Designing a minibinder against a Strongyloidea galectin

Our starting design is a three-helix minibinder of 63 residues, which lays its first two helices across the strands and neighbouring loops of a galectin from Strongyloidea. All structures and outcomes here are computed predictions, unverified by measurement.

Target: MIGMGAGVGPSPVIYNSATPAELHIPSFGNGKRVQLVLIPLPGASRFHVNLRTGSDIALHFNPRFDENAVVCNSTSNGGWLNEERAEMPFRTERVYTLEFVANYGQIQVLLNGAPLTSFSERLPSSEIHSVEIGGDVHVHSAHIH

Starting binder: QESEYEKEQLKQFLKAFKALLKTAKKYKYSPSEYKQIKKTLEKEFKSHFKDTKDGKYYEKLLQ

Computed backbone of the complex, before any changes:
């Protein structure tokens, strides 16, 4: 029994945190989702959510107030690949529920329960083992469902 | 044991809940924005605490 939780990770949920924040994902894939409740800070320039596979980022989700766009990308061998851009729905000082859901070959992004964008995977979503939140945002909560 | 873990999680949830409501009041959220926040908090509570003995406290916070 002892040792079954080898490398007992951080808490399965984060509440009321500044960035940077990180949450370990024991398994990510079919039927699992990352759920974040975020508040972009007054005067925010950018914030990001990274779904990581170790040294690479499977999805970099990057709302940019200074460009009025959501920018999505991934890395391979530490290098950025092609950007994909979507409409900017975020306002500063407002609460948003943001969800990332793996559906075979795609990571779906939902905002307040509605589809925002989808990102075609380059790395298997099953290899995602952490989520990082950074930039000009307050983390009300982060957990894996 | 899981009882102590659950108590700590509820404590952190309640702290974050109060902070979120304070933010909504500070920035004068509309009734629809406030309803969305309450819906979000109810969903979080149900996924973590729906079978706890503290259900009475949950009801007070969501009123």

On the binder's helix 1, Gln12, Phe13 and Ala16 gather around target Tyr15, while Leu20 rests against target Ile39, Val95 and His140. Tyr29, in the following loop, hydrogen-bonds to the backbone of target Glu93 and Val95. On helix 2, Glu33 pairs with target Arg94, and Glu44 hydrogen-bonds to target Ser141. Each candidate is made from the parent sequence, the best binder so far.

What consequence do Gln12 to Val, Tyr27 to Trp, Tyr29 to Ile and Gln36 to Glu have for binding? Gln12 touches target Tyr15, Tyr27 and Tyr29 meet the target's Glu93 loop, and Gln36 grazes target Asn112.

Result: Predicted binding weakens, and the binder cannot be placed reliably. Replacing both tyrosines may spoil the fit against that loop.

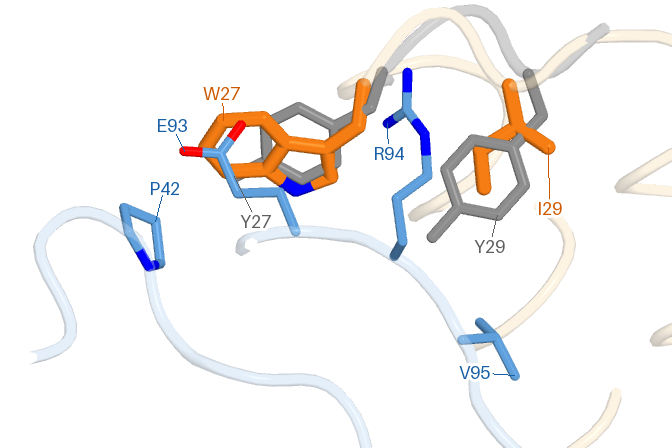
Tyr27 to Trp and Tyr29 to Ile overlaid on the parent pose near target Glu93, Arg94 and Val95, with old side chains gray, new ones orange and target residues blue. Only one of the repeated predictions is pictured each time, with dashes for its possible hydrogen bonds; some don't hold up in repeat predictions, and the text doesn't count them.

Does binding get worse or better with Phe17 to Leu and Ile37 to Asn? Phe17 brushes target His140, and Ile37 rests on target Val95.

Result: Worse, the prediction says, with no clear placement. Polar asparagine is probably a poor partner for valine.

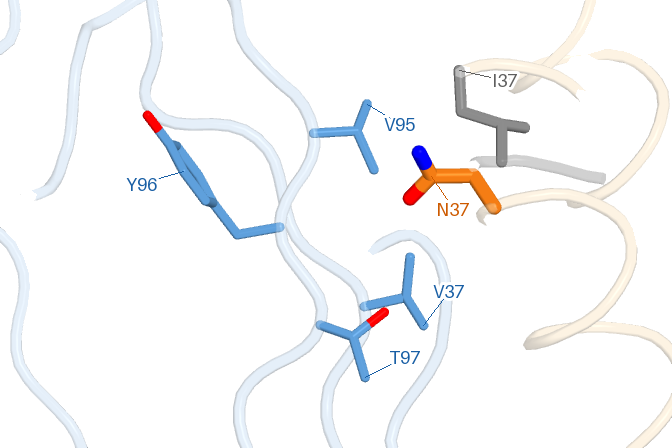
Ile37 to Asn near target Val37 and Val95.

If we can afford only improvements, do Ala16 to Val and Leu41 to Val qualify? Ala16 lies against target Tyr15, and Leu41 just reaches target His140.

Result: They don't; predicted binding drops and the pose is uncertain. Valine's branched side chain suits helices poorly, which may contribute.

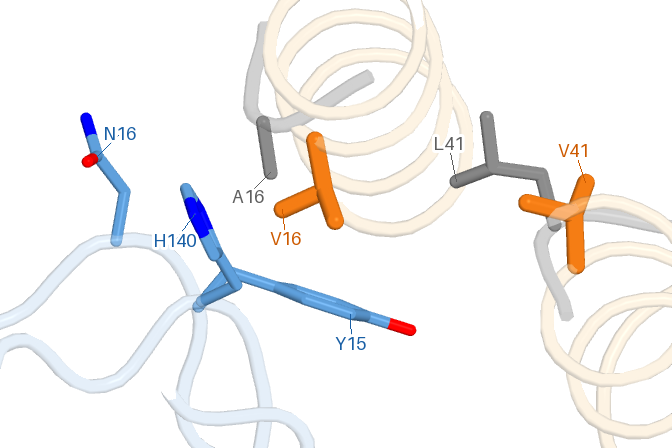
Ala16 to Val and Leu41 to Val near target Tyr15 and His140.

Are Leu20 to Phe, Tyr27 to Trp and Glu44 to Arg predicted to strengthen or weaken binding? Leu20 sits by target Ile39, Tyr27 by target Glu93, and Glu44 by target Ser141 and His143.

Result: Predicted to weaken it, leaving no dependable pose. Added bulk and reversed charge are both plausible causes.

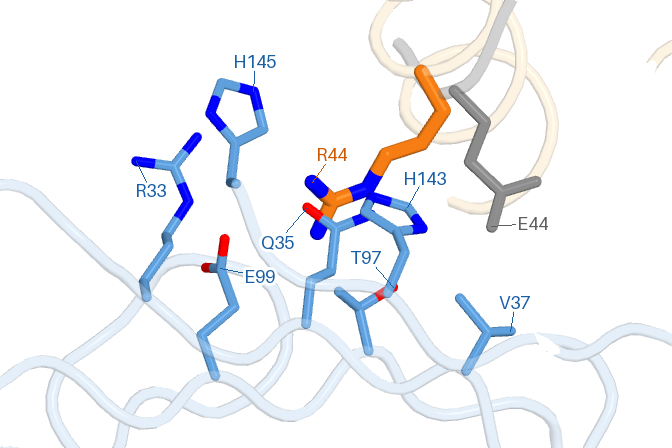
Glu44 to Arg overlaid on the parent pose near target Val37 and His143.

Would Gln12 to Tyr, Glu33 to Asp and Thr40 to Asp be worth keeping? Gln12 meets target Tyr15, Glu33 target Arg94, and Thr40 target Val37 and Thr97.

Result: No, modelled binding declines and the contacts are unresolved. A charge beside target Val37 may be costly to bury.

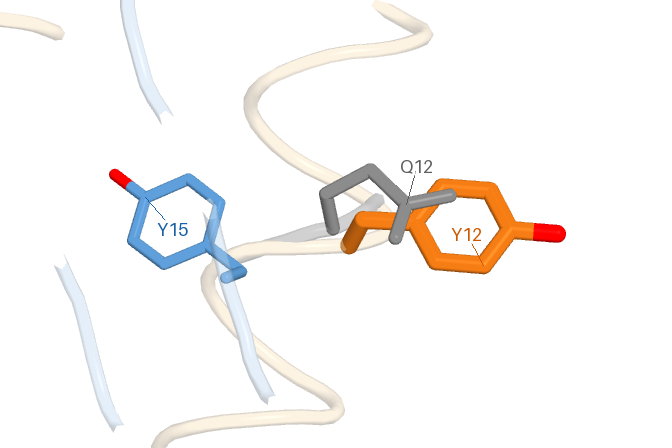
Gln12 to Tyr overlaid on the parent pose beside target Tyr15.

Would Phe13 to Arg and Glu33 to Gln help or hurt? Phe13 leans on target Tyr15, and Glu33 forms a salt bridge with target Arg94.

Result: They are expected to hurt, and no convincing pose emerges. Losing the ring, the negative charge or both could explain it.

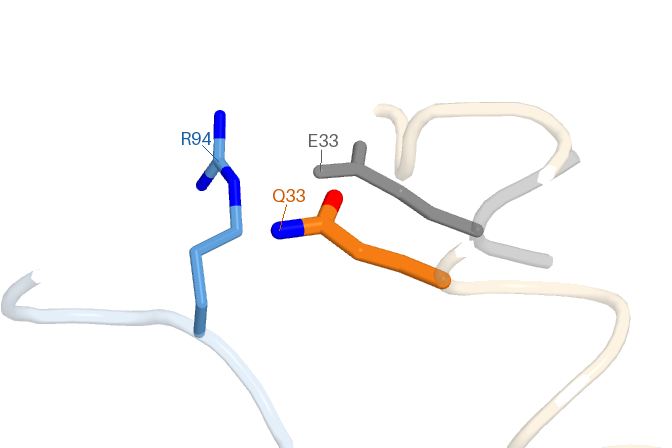
Glu33 to Gln overlaid on the parent pose beside target Arg94.

What follows from Tyr29 to Glu and Gln36 to Asp? Tyr29 lies along target Arg94 and Val95, while Gln36 skims target Asn112.

Result: Computed binding weakens, with placement in doubt. Glutamate lacks the ring's packing surface and may repel target Glu93.

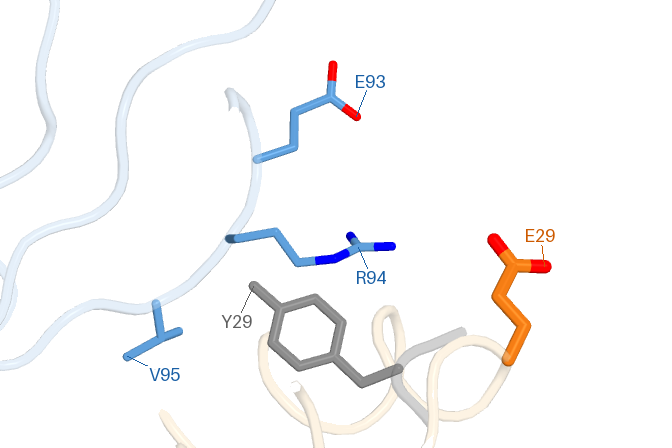
Tyr29 to Glu overlaid on the parent pose near target Glu93 and Arg94.

Is binding worse or better with Gln9 to Met, Ala16 to His, Tyr29 to Trp and Glu33 to Asn? The first two sit by target Tyr15, and the others contact target Arg94.

Result: Predicted to be worse, without a trustworthy pose. Larger rings may crowd the interface, and asparagine cannot form a salt bridge.

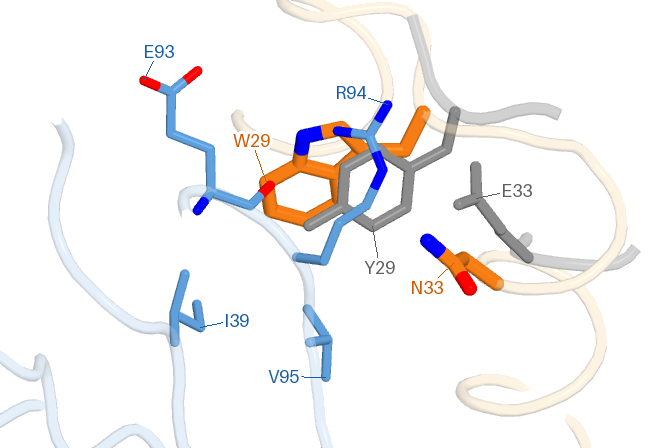
Tyr29 to Trp and Glu33 to Asn overlaid on the parent pose near target Arg94 and Val95.

On a budget for improvements only, do Phe13 to Tyr and Tyr29 to Phe qualify? Phe13 touches target Tyr15, and Tyr29 bonds to the target's backbone.

Result: They don't; expected binding falls and the pose is unsettled. One ring gains a hydroxyl that may resist burial, while the other loses its hydrogen-bonding group.

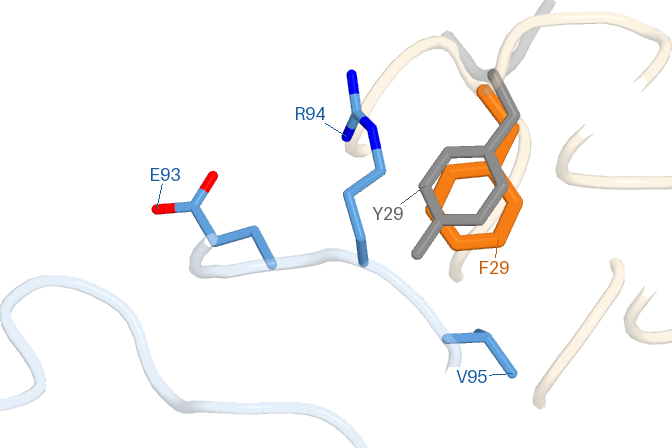
Tyr29 to Phe overlaid on the parent pose near target Glu93 and Val95.

Do Ala16 to Ser, Phe17 to Ala, Ala19 to Ile and Pro31 to Lys strengthen or weaken binding? Ala16 meets target Tyr15, Phe17 and Ala19 graze target His140 and Asn16 respectively, and Pro31 makes no lasting contact.

Result: Predicted to strengthen it greatly, and this becomes the parent sequence. Ser16 hydrogen-bonds to target His138 and His140, and Ile19 presses against that same His138. Ala17 and Lys31 make little or no contact. Gln9 and Gln12 gain hydrogen bonds to the target's Val13 backbone and Asn16 respectively, while Thr40 and Lys43 release target Val37 and Glu99. Better anchoring of helix 1 probably explains the gain, though no substitution is tested alone.

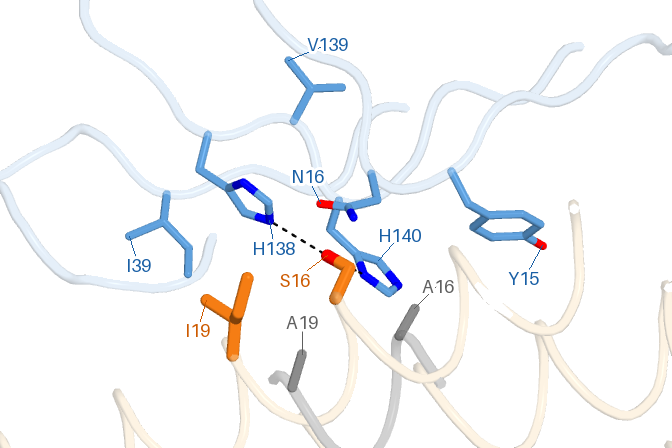
Ala16 to Ser and Ala19 to Ile near target Asn16, His138 and His140.

Are Tyr5 to His, Gln9 to Glu, Leu20 to Met and Glu44 to Lys worth adopting? In order, these positions now contact target Ser11, Val13, the Ile39 patch, and Tyr15, His140 and Ser141.

Result: No, predicted binding declines sharply and the pose becomes unreliable. One possible cause is that lysine cannot accept hydrogen bonds as glutamate does.

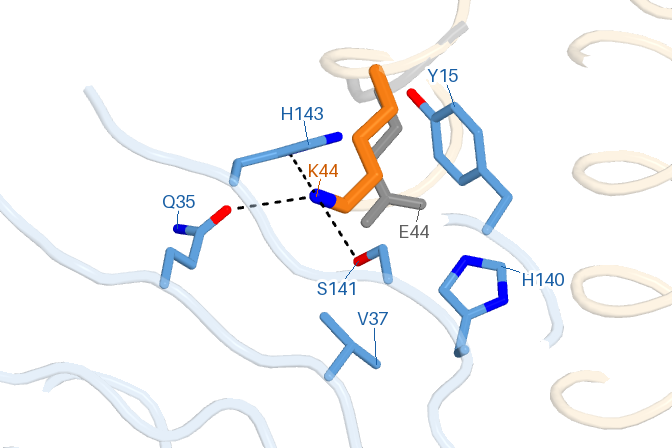
Glu44 to Lys near target Tyr15, His140 and Ser141.

Would Glu6 to Asp, Leu20 to Phe, Glu44 to Trp and Phe49 to Leu help or hurt? Glu6 has no regular target partner, Leu20 covers target Ile39 and Val95, and Glu44 and the loop residue Phe49 touch target Tyr15.

Result: They are predicted to hurt badly, leaving the placement unclear. Bulky rings at 20 and 44 may not fit.

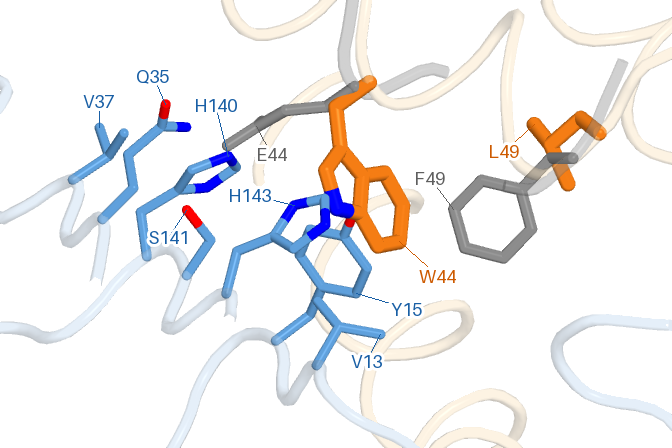
Glu44 to Trp and Phe49 to Leu overlaid on the parent pose near target Tyr15 and His140.

What do Ser32 to Lys and Glu59 to Lys do to binding? These positions, on helices 2 and 3, have no persistent target contact.

Result: Very little; predicted binding is about unchanged, presumably because neither lysine engages the target. The parent sequence stays.

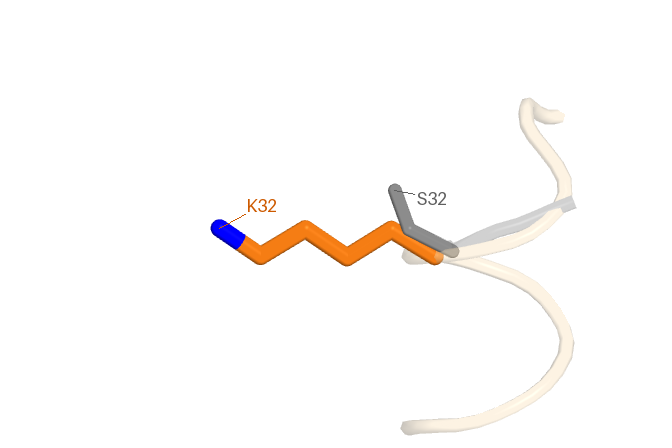
Ser32 to Lys, with no target residue close enough to draw.

Does binding get worse or better with Tyr5 to Glu and Tyr27 to Ala? These helix 1 tyrosines hydrogen-bond to target Ser11 and Glu93 respectively.

Result: Neither, by prediction, so the parent sequence stands. Both bonds go, as does Tyr29's bond to target Glu93. Perhaps in compensation, binder Lys26 pairs with that glutamate and binder Thr23 settles on target Val95.

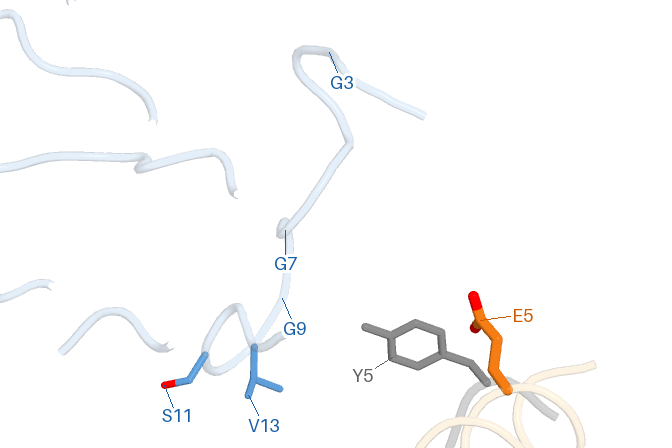
Tyr5 to Glu near target Ser11 and Val13.

If only gains count, do Phe13 to Glu, Ser16 to Gly and Glu33 to Lys qualify? Phe13 rests on target Tyr15 and His140, Ser16 bonds to target His138 and His140, and Glu33 pairs with target Arg94.

Result: They don't; predicted binding falls steeply, with no reliable pose. Losing the ring and the serine hydroxyl probably loosens helix 1, and lysine may repel target Arg94.

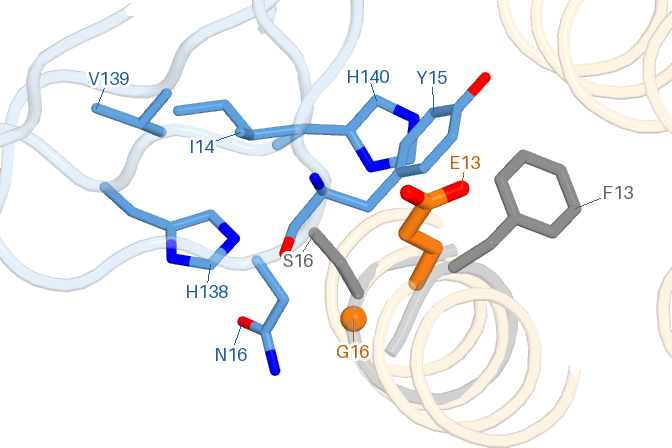
Ser16 to Gly and Phe13 to Glu overlaid on the parent pose near target Tyr15, His138 and His140.

Do Leu10 to Phe, Tyr27 to Ala and Glu59 to Lys strengthen or weaken binding? Of these, only Tyr27 consistently touches the target, at Glu93.

Result: Predicted to strengthen it, and all three carry forward. Binder Lys26 again forms a salt bridge with target Glu93, and binder Tyr29 loses its bond there. That exchange brought no gain before, and Phe10 and Lys59 stay off the target, so the contacts do not explain the improvement.

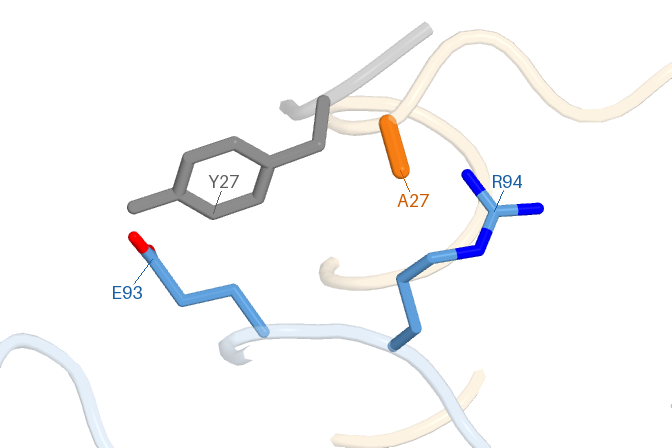
Tyr27 to Ala near target Glu93 and Arg94.

Would Tyr5 to Glu and Tyr58 to Phe be worth keeping? Tyr5 now lies against target Gly3 and Met4, while Tyr58, on helix 3, has no lasting target contact.

Result: Yes, modelled binding improves, and both join the parent sequence. Neither new residue holds the target, and binder His48 loses contact with target His143, so the interface offers no clear explanation.

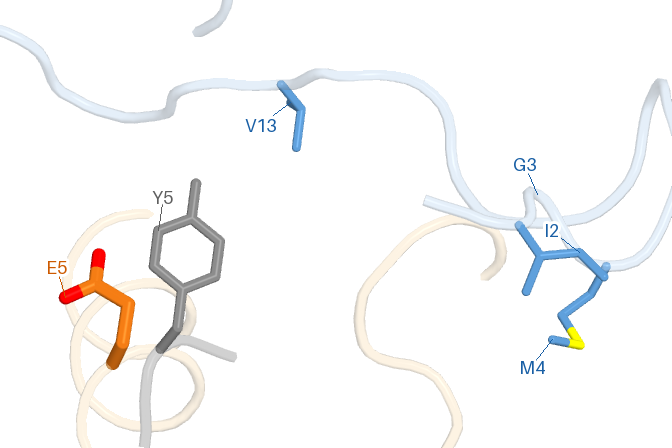
Tyr5 to Glu near target Gly3 and Met4.

Would Thr23 to Ser and Glu44 to Gln help or hurt? Thr23 nestles against target Ile39 and the Glu93 loop, and Glu44 hydrogen-bonds to target His140 and Ser141.

Result: Neither, really; predicted binding holds level and the parent sequence stays. Ser23 trades packing for a hydrogen bond to the backbone of target Glu93. Gln44 keeps glutamate's contacts, suggesting that reach and hydrogen bonding matter more here than negative charge.

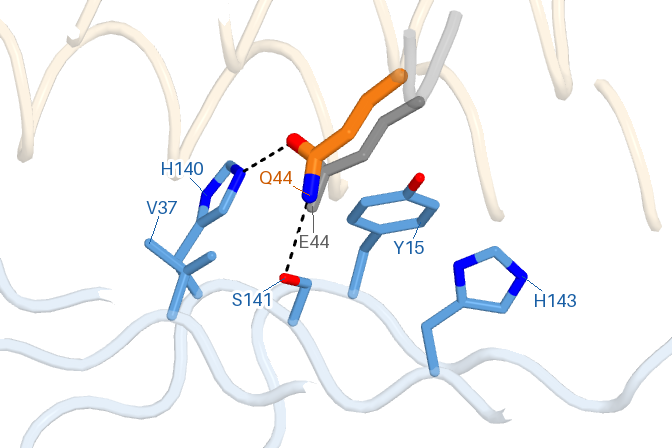
Glu44 to Gln near target Tyr15, His140 and Ser141.

What consequence do Leu20 to Ile, Thr40 to Ser and Glu44 to Asp have? Leu20 covers the target's Ile39 patch, Thr40 grazes target Val37, and Glu44 bonds to target His140 and Ser141.

Result: Predicted binding weakens. Ile20 keeps leucine's partners, but Ser40 loses touch and Asp44 loses the hydrogen bonds, probably because it is one carbon too short.

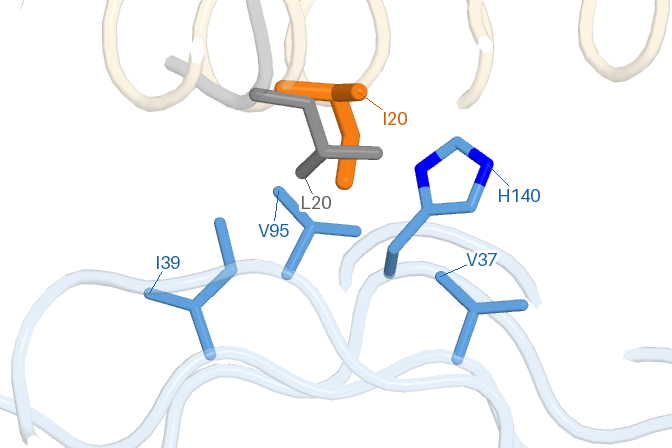
Leu20 to Ile near target Ile39, Val95 and His140.

The best design, predicted to bind far better than the start, carries Tyr5 to Glu, Leu10 to Phe, Ala16 to Ser, Phe17 to Ala, Ala19 to Ile, Tyr27 to Ala, Pro31 to Lys, Tyr58 to Phe and Glu59 to Lys.

Final binder: QESEEEKEQFKQFLKSAKILLKTAKKAKYSKSEYKQIKKTLEKEFKSHFKDTKDGKYFKKLLQ

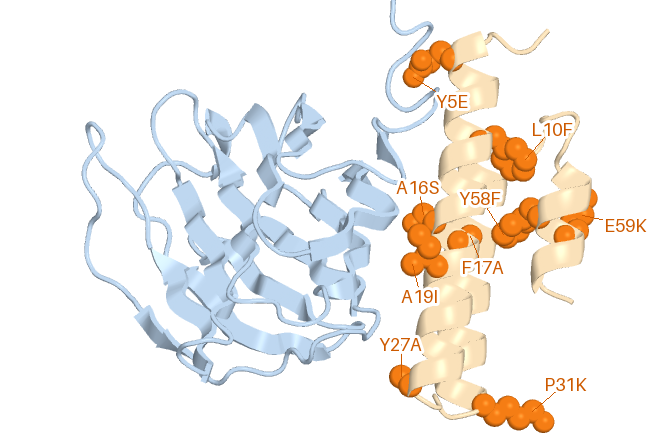
The final complex, with the target pale blue, the binder pale orange and side chains that differ from the start as orange spheres.

So what does this target want? On helix 1, the predictions favor a small hydrogen-bonding residue at 16 for target His138 and His140, surrounded by nonpolar Phe13, Ile19 and Leu20. Gln12 bonds to target Asn16, while Thr23, Lys26, Tyr29 and Ile37 hold the target loop from Glu93 to Val95. At 44 they favor glutamate or glutamine, long enough to reach target His140 and Ser141, with Phe49 nearby on target Tyr15.

They disfavor candidates with a bulky ring at 20, a charge at 13, a replacement for Tyr29, or a short, positive or oversized residue at 44. Because the substitutions come in groups, each of these preferences remains an inference.